# An antibody Fv against a DUF7683 domain

Target, a DUF7683 domain-containing protein from Nocardiaceae: MNHMWYLEAFDRESALQVRDYAMPGLNTATLKKLLNLGDTVEIGGVKYPLEAGGYDIPPETLPSFAEYIDETFKLDDSQDYQVGFYDE

Starting Fv: VH: QVQLVESGGGSVQPGRSLRLSCEASGFTFIIYSMHWVRQPPGKGLEWVSSINFPGSKIAYADSVKGRFTISRDNARNSLYLQMNSLRLEDTAFYYCAKGRGSRFVLGSGNSYWGQGTLVTVSS VL: QSVLTQPPSASGTPGQRVTISCSGSSSNIGASFVYWYQQLPGTAPKLLIYRDNRRASGVPDRFSGSRSGTSASLAISGLRSEDEADYYCAAWDSSLGIRYVFGTGTKVTVL

The site spans a strand carrying Val18, Arg19 and Asp20 and the loop before it, a hydrophobic patch of Ile43, Tyr48 and Ala52, and an acidic tail ending in Asp87 and Glu88. Binder residues are labelled VH or VL and numbered sequentially along each chain; unlabelled residues are the target's. All structures and binding effects here are computed, not measured.

## Aromatic positions and their neighbours

Trial 1 puts leucine in place of VL Tyr100, a CDR-L3 residue with no persistent target contact. The substitution is predicted to be neutral and is not kept. Leucine makes no lasting contact either, so the position probably lies outside the interface.

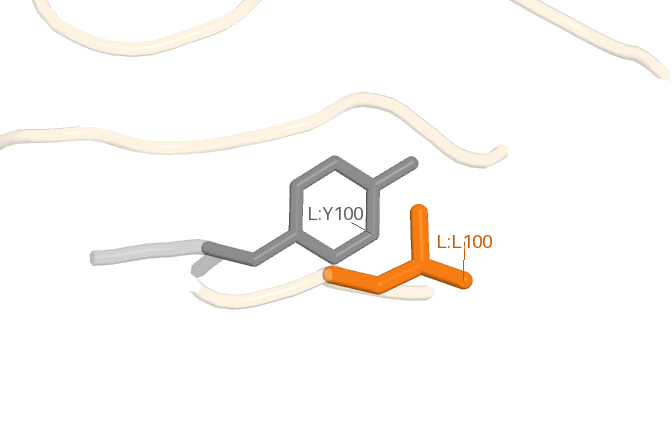
Leucine in place of VL Tyr100, with old side chains gray, new ones orange and target residues blue, though none is near enough to draw here. The close-ups each come from a single predicted structure, whose polar contacts are dashed; the text follows the consensus of the predictions, so the two can differ.

Trial 2 combines serine in place of VH Tyr32 (CDR-H1), which hydrogen-bonds to His3 and Asp87, with threonine in place of VL Phe33 (CDR-L1), which lies across Gln17, Val18 and Arg19. Predicted binding rises, and this becomes the current lead. The serine only grazes Asp87, the threonine rests on Val18, and VH Lys98 gains a hydrogen bond to the Asp87 backbone. Smaller side chains may let the Fv settle better, though neither can be credited alone.

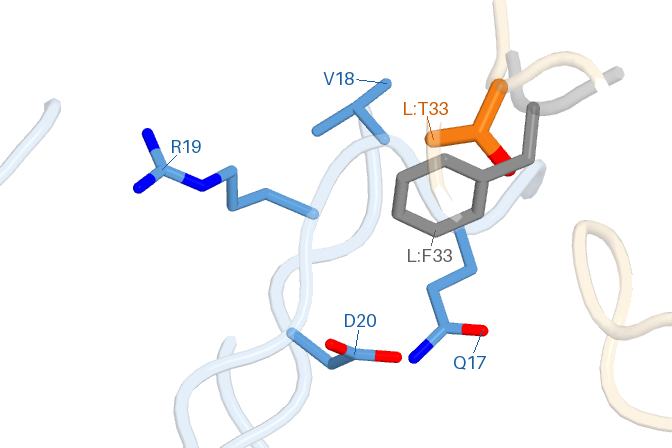
Threonine in place of VL Phe33, beside Gln17, Val18, Arg19 and Asp20.

Trial 3 tries phenylalanine in place of VH Tyr112 (CDR-H3), which hydrogen-bonds to the Glu88 backbone. The modelled binder ends up binding about as well as before, and the lead stands. That bond goes with the hydroxyl, so it is apparently worth little.

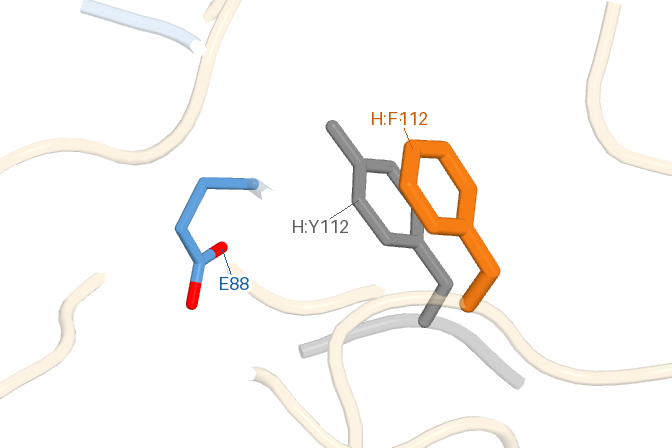
Phenylalanine in place of VH Tyr112, near Glu88.

Trial 4 pairs histidine in place of VH Pro54 (CDR-H2), which touches Ile43 and Tyr48, with isoleucine in place of VH Val105 (CDR-H3), which touches Phe10. The computed outcome is no real change, and neither is kept. Histidine covers the same residues, while isoleucine just brushes Ala15 and Leu16 and VH Leu106 takes over Phe10. Packing seems merely redistributed.

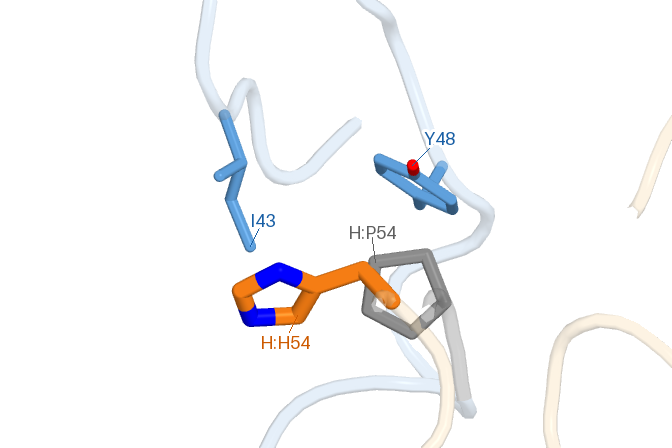
Histidine in place of VH Pro54, beside Ile43 and Tyr48.

## The acidic tail and the Tyr48 patch

Trial 5 puts phenylalanine in place of VH Lys98 (CDR-H3), which hydrogen-bonds to the Asp87 backbone. This is predicted to be severely detrimental and is discarded. The variant cannot be placed reliably on the target, so its contacts are unknown. Losing a positive hydrogen-bond donor beside the acidic tail is a plausible cause.

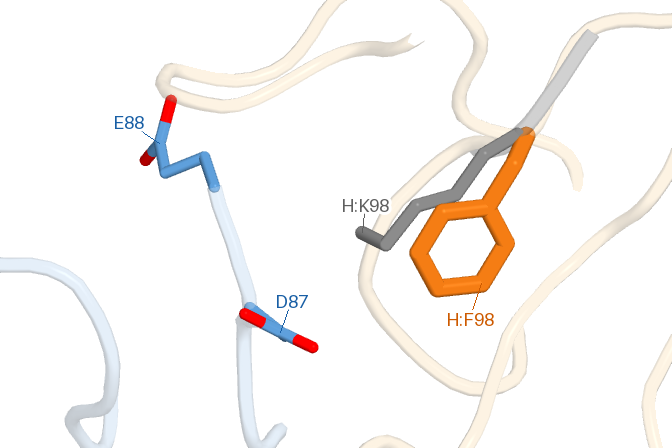
Phenylalanine in place of VH Lys98, overlaid on the earlier design's pose near Asp87 and Glu88.

Trial 6 tries serine in place of VH Ile30 (CDR-H1), which sits against Pro49. Predicted binding falls, and isoleucine stays. Serine makes no stable contact, and VH Lys98 and VH Arg100 both lose hydrogen bonds to the Asp87 backbone. The hydrophobic contact may help hold the whole VH in register.

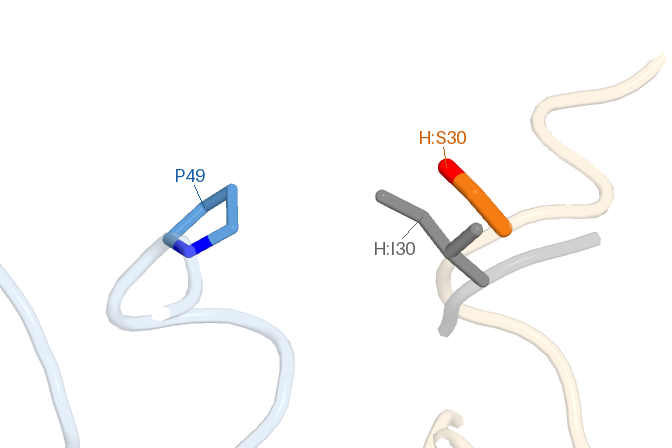
Serine in place of VH Ile30, near Pro49.

Trial 7 combines tryptophan in place of VH Phe53 (CDR-H2), which covers Tyr48 and Ala52, with phenylalanine in place of VL Ser32 (CDR-L1), which touches Leu16 and hydrogen-bonds to the Gln17 backbone. The modelled binder ends up binding worse, so both are dropped. Tryptophan adds Ile43 and bonds to the Ala52 backbone, while VH Ser102 loses its hold on Ala52. The phenylalanine spreads over Leu16, Gln17 and Val18 but cannot make serine's bond. Either lost hold could be responsible.

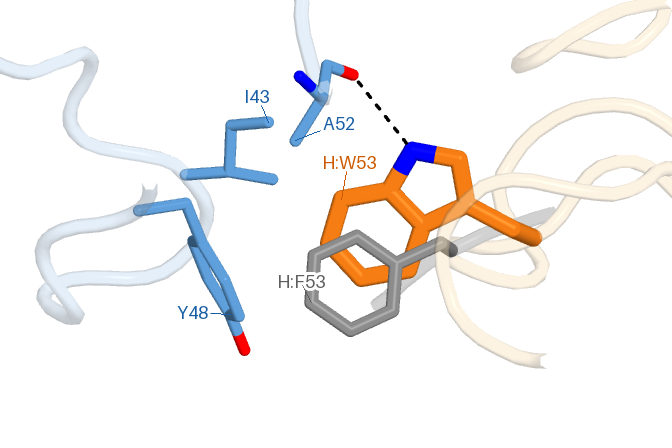
Tryptophan in place of VH Phe53, beside Ile43, Tyr48 and Ala52.

Trial 8 puts valine in place of the same VH Phe53, over Tyr48 and Ala52. The computed outcome is essentially unchanged binding, and the lead stands. Valine reaches only Tyr48, while VH Ile31 picks up Pro49. An aromatic ring appears unnecessary here.

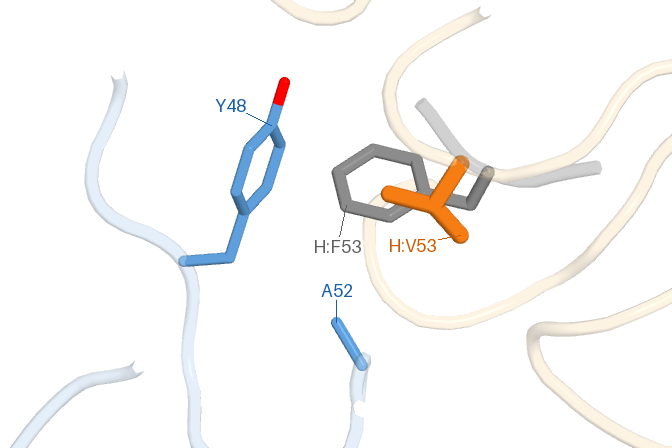
Valine in place of VH Phe53, near Tyr48 and Ala52.

## CDR-L1 and CDR-H3

Trial 9 tries valine in place of VL Ala31 (CDR-L1), which only skims Ser14, Leu16 and Val18. This is predicted to be beneficial and gives a new lead. Valine sits against Asp11 and Leu16, its branched side chain probably filling space that alanine leaves empty.

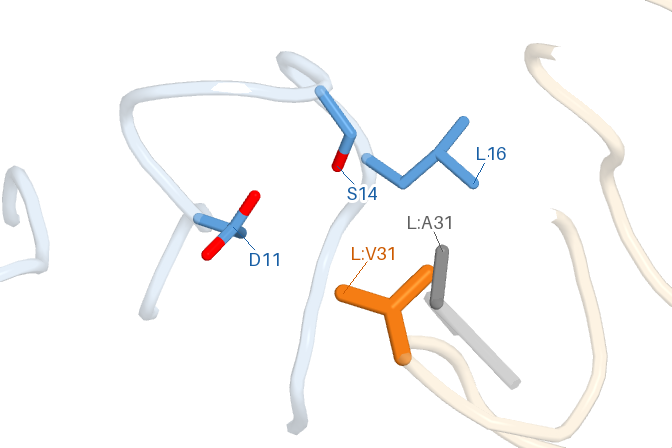
Valine in place of VL Ala31, beside Asp11, Ser14 and Leu16.

Trial 10 puts leucine in place of VL Thr33, now resting on Arg19. Predicted binding falls, and threonine stays. Leucine touches both Val18 and Arg19, but VL Val31 loses Asp11. Extra bulk may push the loop off its seat, consistent with trial 2.

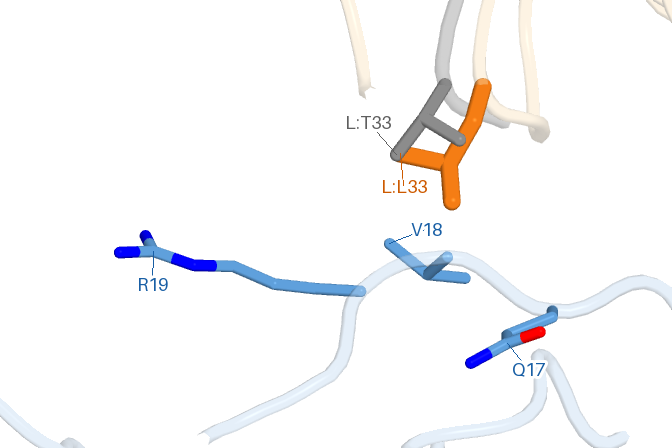
Leucine in place of VL Thr33, beside Gln17, Val18 and Arg19.

Trial 11 tries isoleucine in place of VH Arg103 (CDR-H3), which forms a salt bridge with Glu8 and a hydrogen bond with Gln82. The modelled binder ends up binding about as well, and the substitution is not kept. Isoleucine has no lasting contact, VH Lys98 loses its Asp87 bond, and VH Arg100 trades Glu88 for Tyr6. The contacts do not explain why this costs so little.

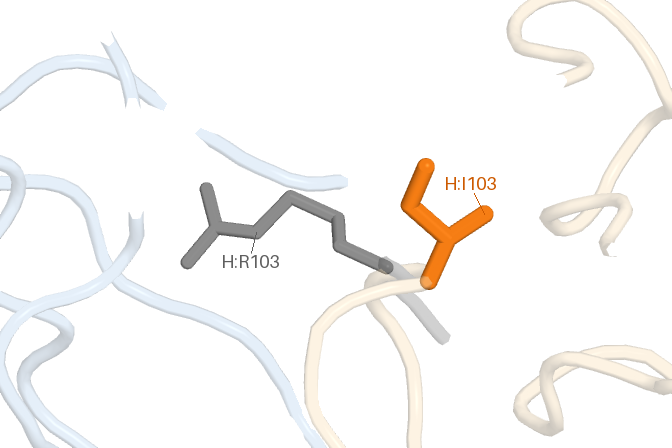
Isoleucine in place of VH Arg103, with the old binder overlaid on the new pose and no target residue near enough to draw.

Trial 12 puts glutamine in place of VH Leu106 (CDR-H3), which lies against Phe10 and Gln17. The computed outcome is a gain in binding, and this becomes the current lead. Glutamine hydrogen-bonds to Glu8 and leans on Tyr86. This mixed polar and aromatic surface probably suits a side chain that can both pack and donate a bond.

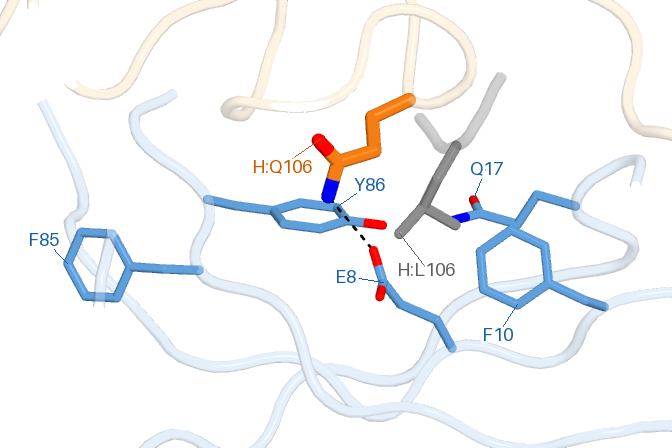
Glutamine in place of VH Leu106, among Glu8, Phe10, Gln17, Phe85 and Tyr86.

Trial 13 tries methionine in place of VH Lys98, which now touches Met1 as well as bonding to the Asp87 backbone. This is predicted to be strongly detrimental, and lysine stays. Methionine holds no contact, and VH Ile31 loses Glu51, Phe85 and Asp87. Since methionine has roughly lysine's shape, this and trial 5 point to the charged amino group as what matters.

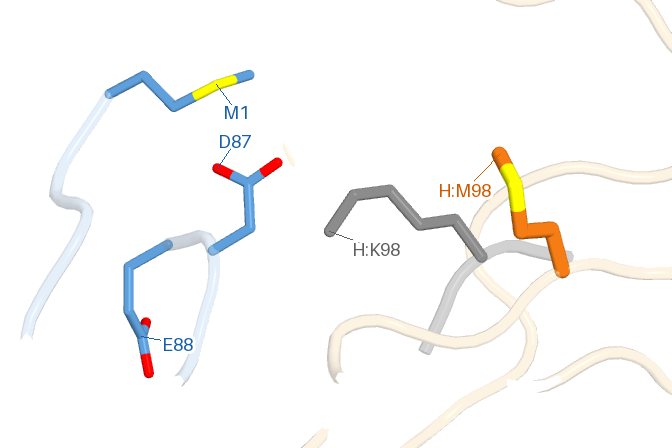
Methionine in place of VH Lys98, near Met1, Asp87 and Glu88.

## CDR-H1 and the other loops

Trial 14 combines leucine in place of VH Ile31 (CDR-H1), which touches Glu51, Phe85 and Asp87, with asparagine in place of VH Phe104 (CDR-H3), which has no persistent contact. Predicted binding rises, and both are carried forward. Leucine adds Ala52, and asparagine lies against Phe10 and hydrogen-bonds to Gln82. VH Gln106 also gains a bond to the Ala15 backbone. Either substitution, or both, could supply the gain.

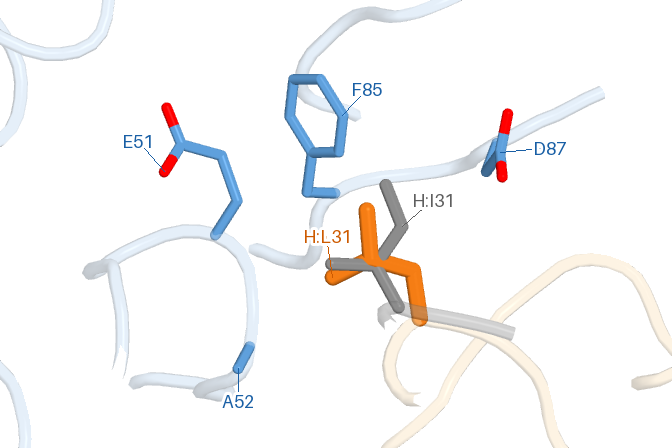
Leucine in place of VH Ile31, among Glu51, Ala52, Phe85 and Asp87.

Trial 15 puts tyrosine in place of both VH Ser32, which grazes Asp87, and VL Thr33, which rests on Arg19. The modelled binder ends up binding worse, and the lead stands. The VH tyrosine bonds to His3 and Asp87, and the VL tyrosine covers Val18 and Arg19 and bonds to Asp20. However, VH Leu31 loses Phe85 and Asp87, and VH Thr28 loses its backbone bond to Asp87. The rings may gain their contacts at their neighbours' expense, though their effects cannot be separated.

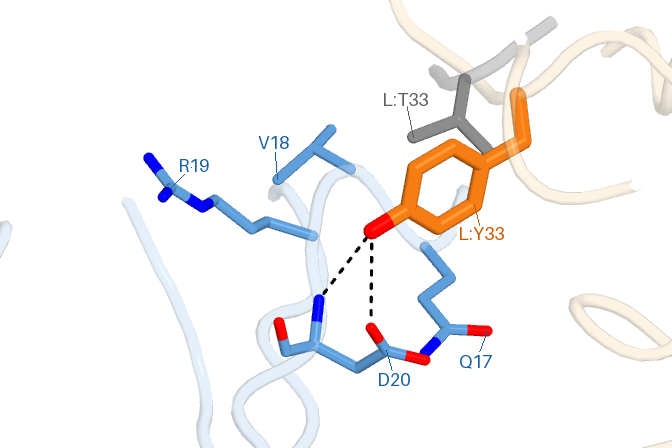
Tyrosine in place of VL Thr33, beside Gln17, Val18, Arg19 and Asp20.

Trial 16 tries threonine in place of VL Val31, which sits against Asp11 and Leu16. The computed outcome is no appreciable change, so valine stays. Threonine keeps both contacts, suggesting that the branched shape matters more than polarity.

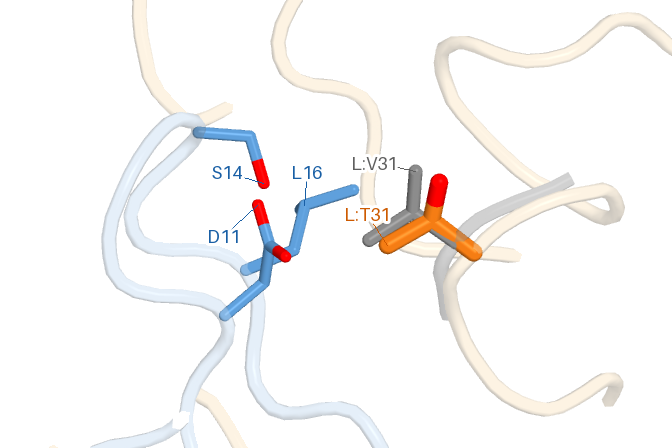
Threonine in place of VL Val31, beside Asp11, Ser14 and Leu16.

Trial 17 puts leucine in place of VH Phe53, now touching Ile43, Tyr48 and Ala52. This is predicted to be neutral and is not kept. Leucine retains Tyr48 and Ala52, while VH Arg103 gains Asp56 and Gln82. As with valine, an aliphatic side chain seems sufficient.

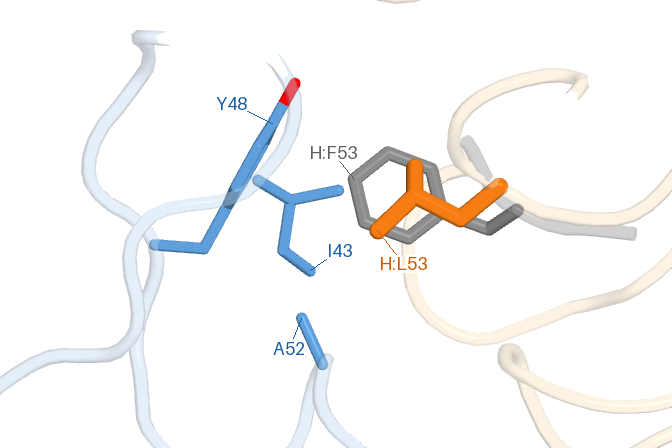
Leucine in place of VH Phe53, near Ile43, Tyr48 and Ala52.

Trial 18 tries methionine in place of VH Phe53, on the same patch. Predicted binding rises, giving a new lead. Methionine touches Tyr48 and Ala52 just as leucine does, but VH Ile30 and VH Ser102 now close onto Ala52, the serine bonding to its backbone. A flexible, unbranched chain may leave these neighbours room that the other side chains do not.

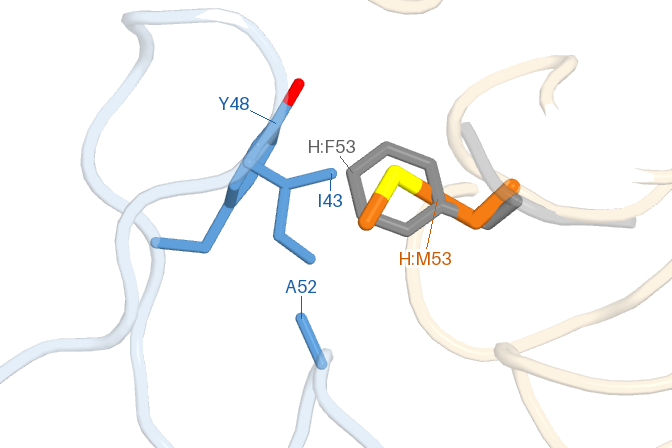
Methionine in place of VH Phe53, near Ile43, Tyr48 and Ala52.

## The assembled interface

The trial 18 design is the best overall, with a confidently modelled interface and far better predicted binding than the start. It carries VH Leu31, VH Ser32, VH Met53, VH Asn104, VH Gln106, VL Val31 and VL Thr33.

Final Fv: VH: QVQLVESGGGSVQPGRSLRLSCEASGFTFILSSMHWVRQPPGKGLEWVSSINMPGSKIAYADSVKGRFTISRDNARNSLYLQMNSLRLEDTAFYYCAKGRGSRNVQGSGNSYWGQGTLVTVSS VL: QSVLTQPPSASGTPGQRVTISCSGSSSNIGVSTVYWYQQLPGTAPKLLIYRDNRRASGVPDRFSGSRSGTSASLAISGLRSEDEADYYCAAWDSSLGIRYVFGTGTKVTVL

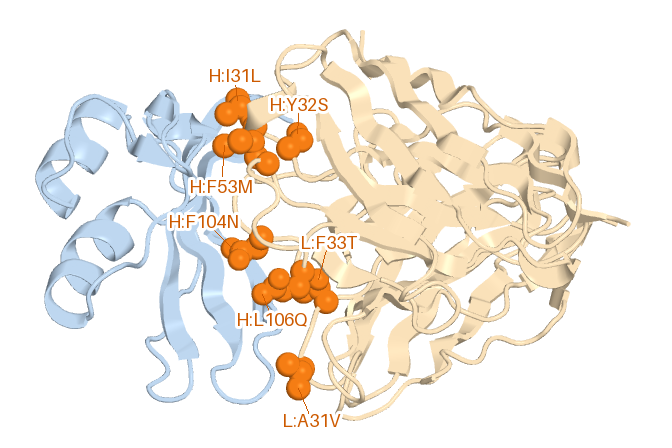
The whole final complex, with the target pale blue, the binder pale orange and side chains that differ from the start as orange spheres.

The predictions favor, above all, lysine at VH 98 beside Asp87; both hydrophobic replacements carry a large penalty. Around Tyr48 and Ala52 they favor hydrophobic packing, with isoleucine over serine at VH 30 and flexible methionine at VH 53. Near Phe10 they favor glutamine at VH 106, while asparagine at VH 104 and leucine at VH 31 are supported only as a pair. Against the Leu16 loop and the following strand, they favor compact branched residues: valine or threonine at VL 31, and threonine at VL 33.

They disfavor added bulk at VL 33, paired aromatics at VH 32 and VL 33, and tryptophan at VH 53 together with phenylalanine at VL 32. On this target, a larger side chain that touches more often costs its neighbours their contacts.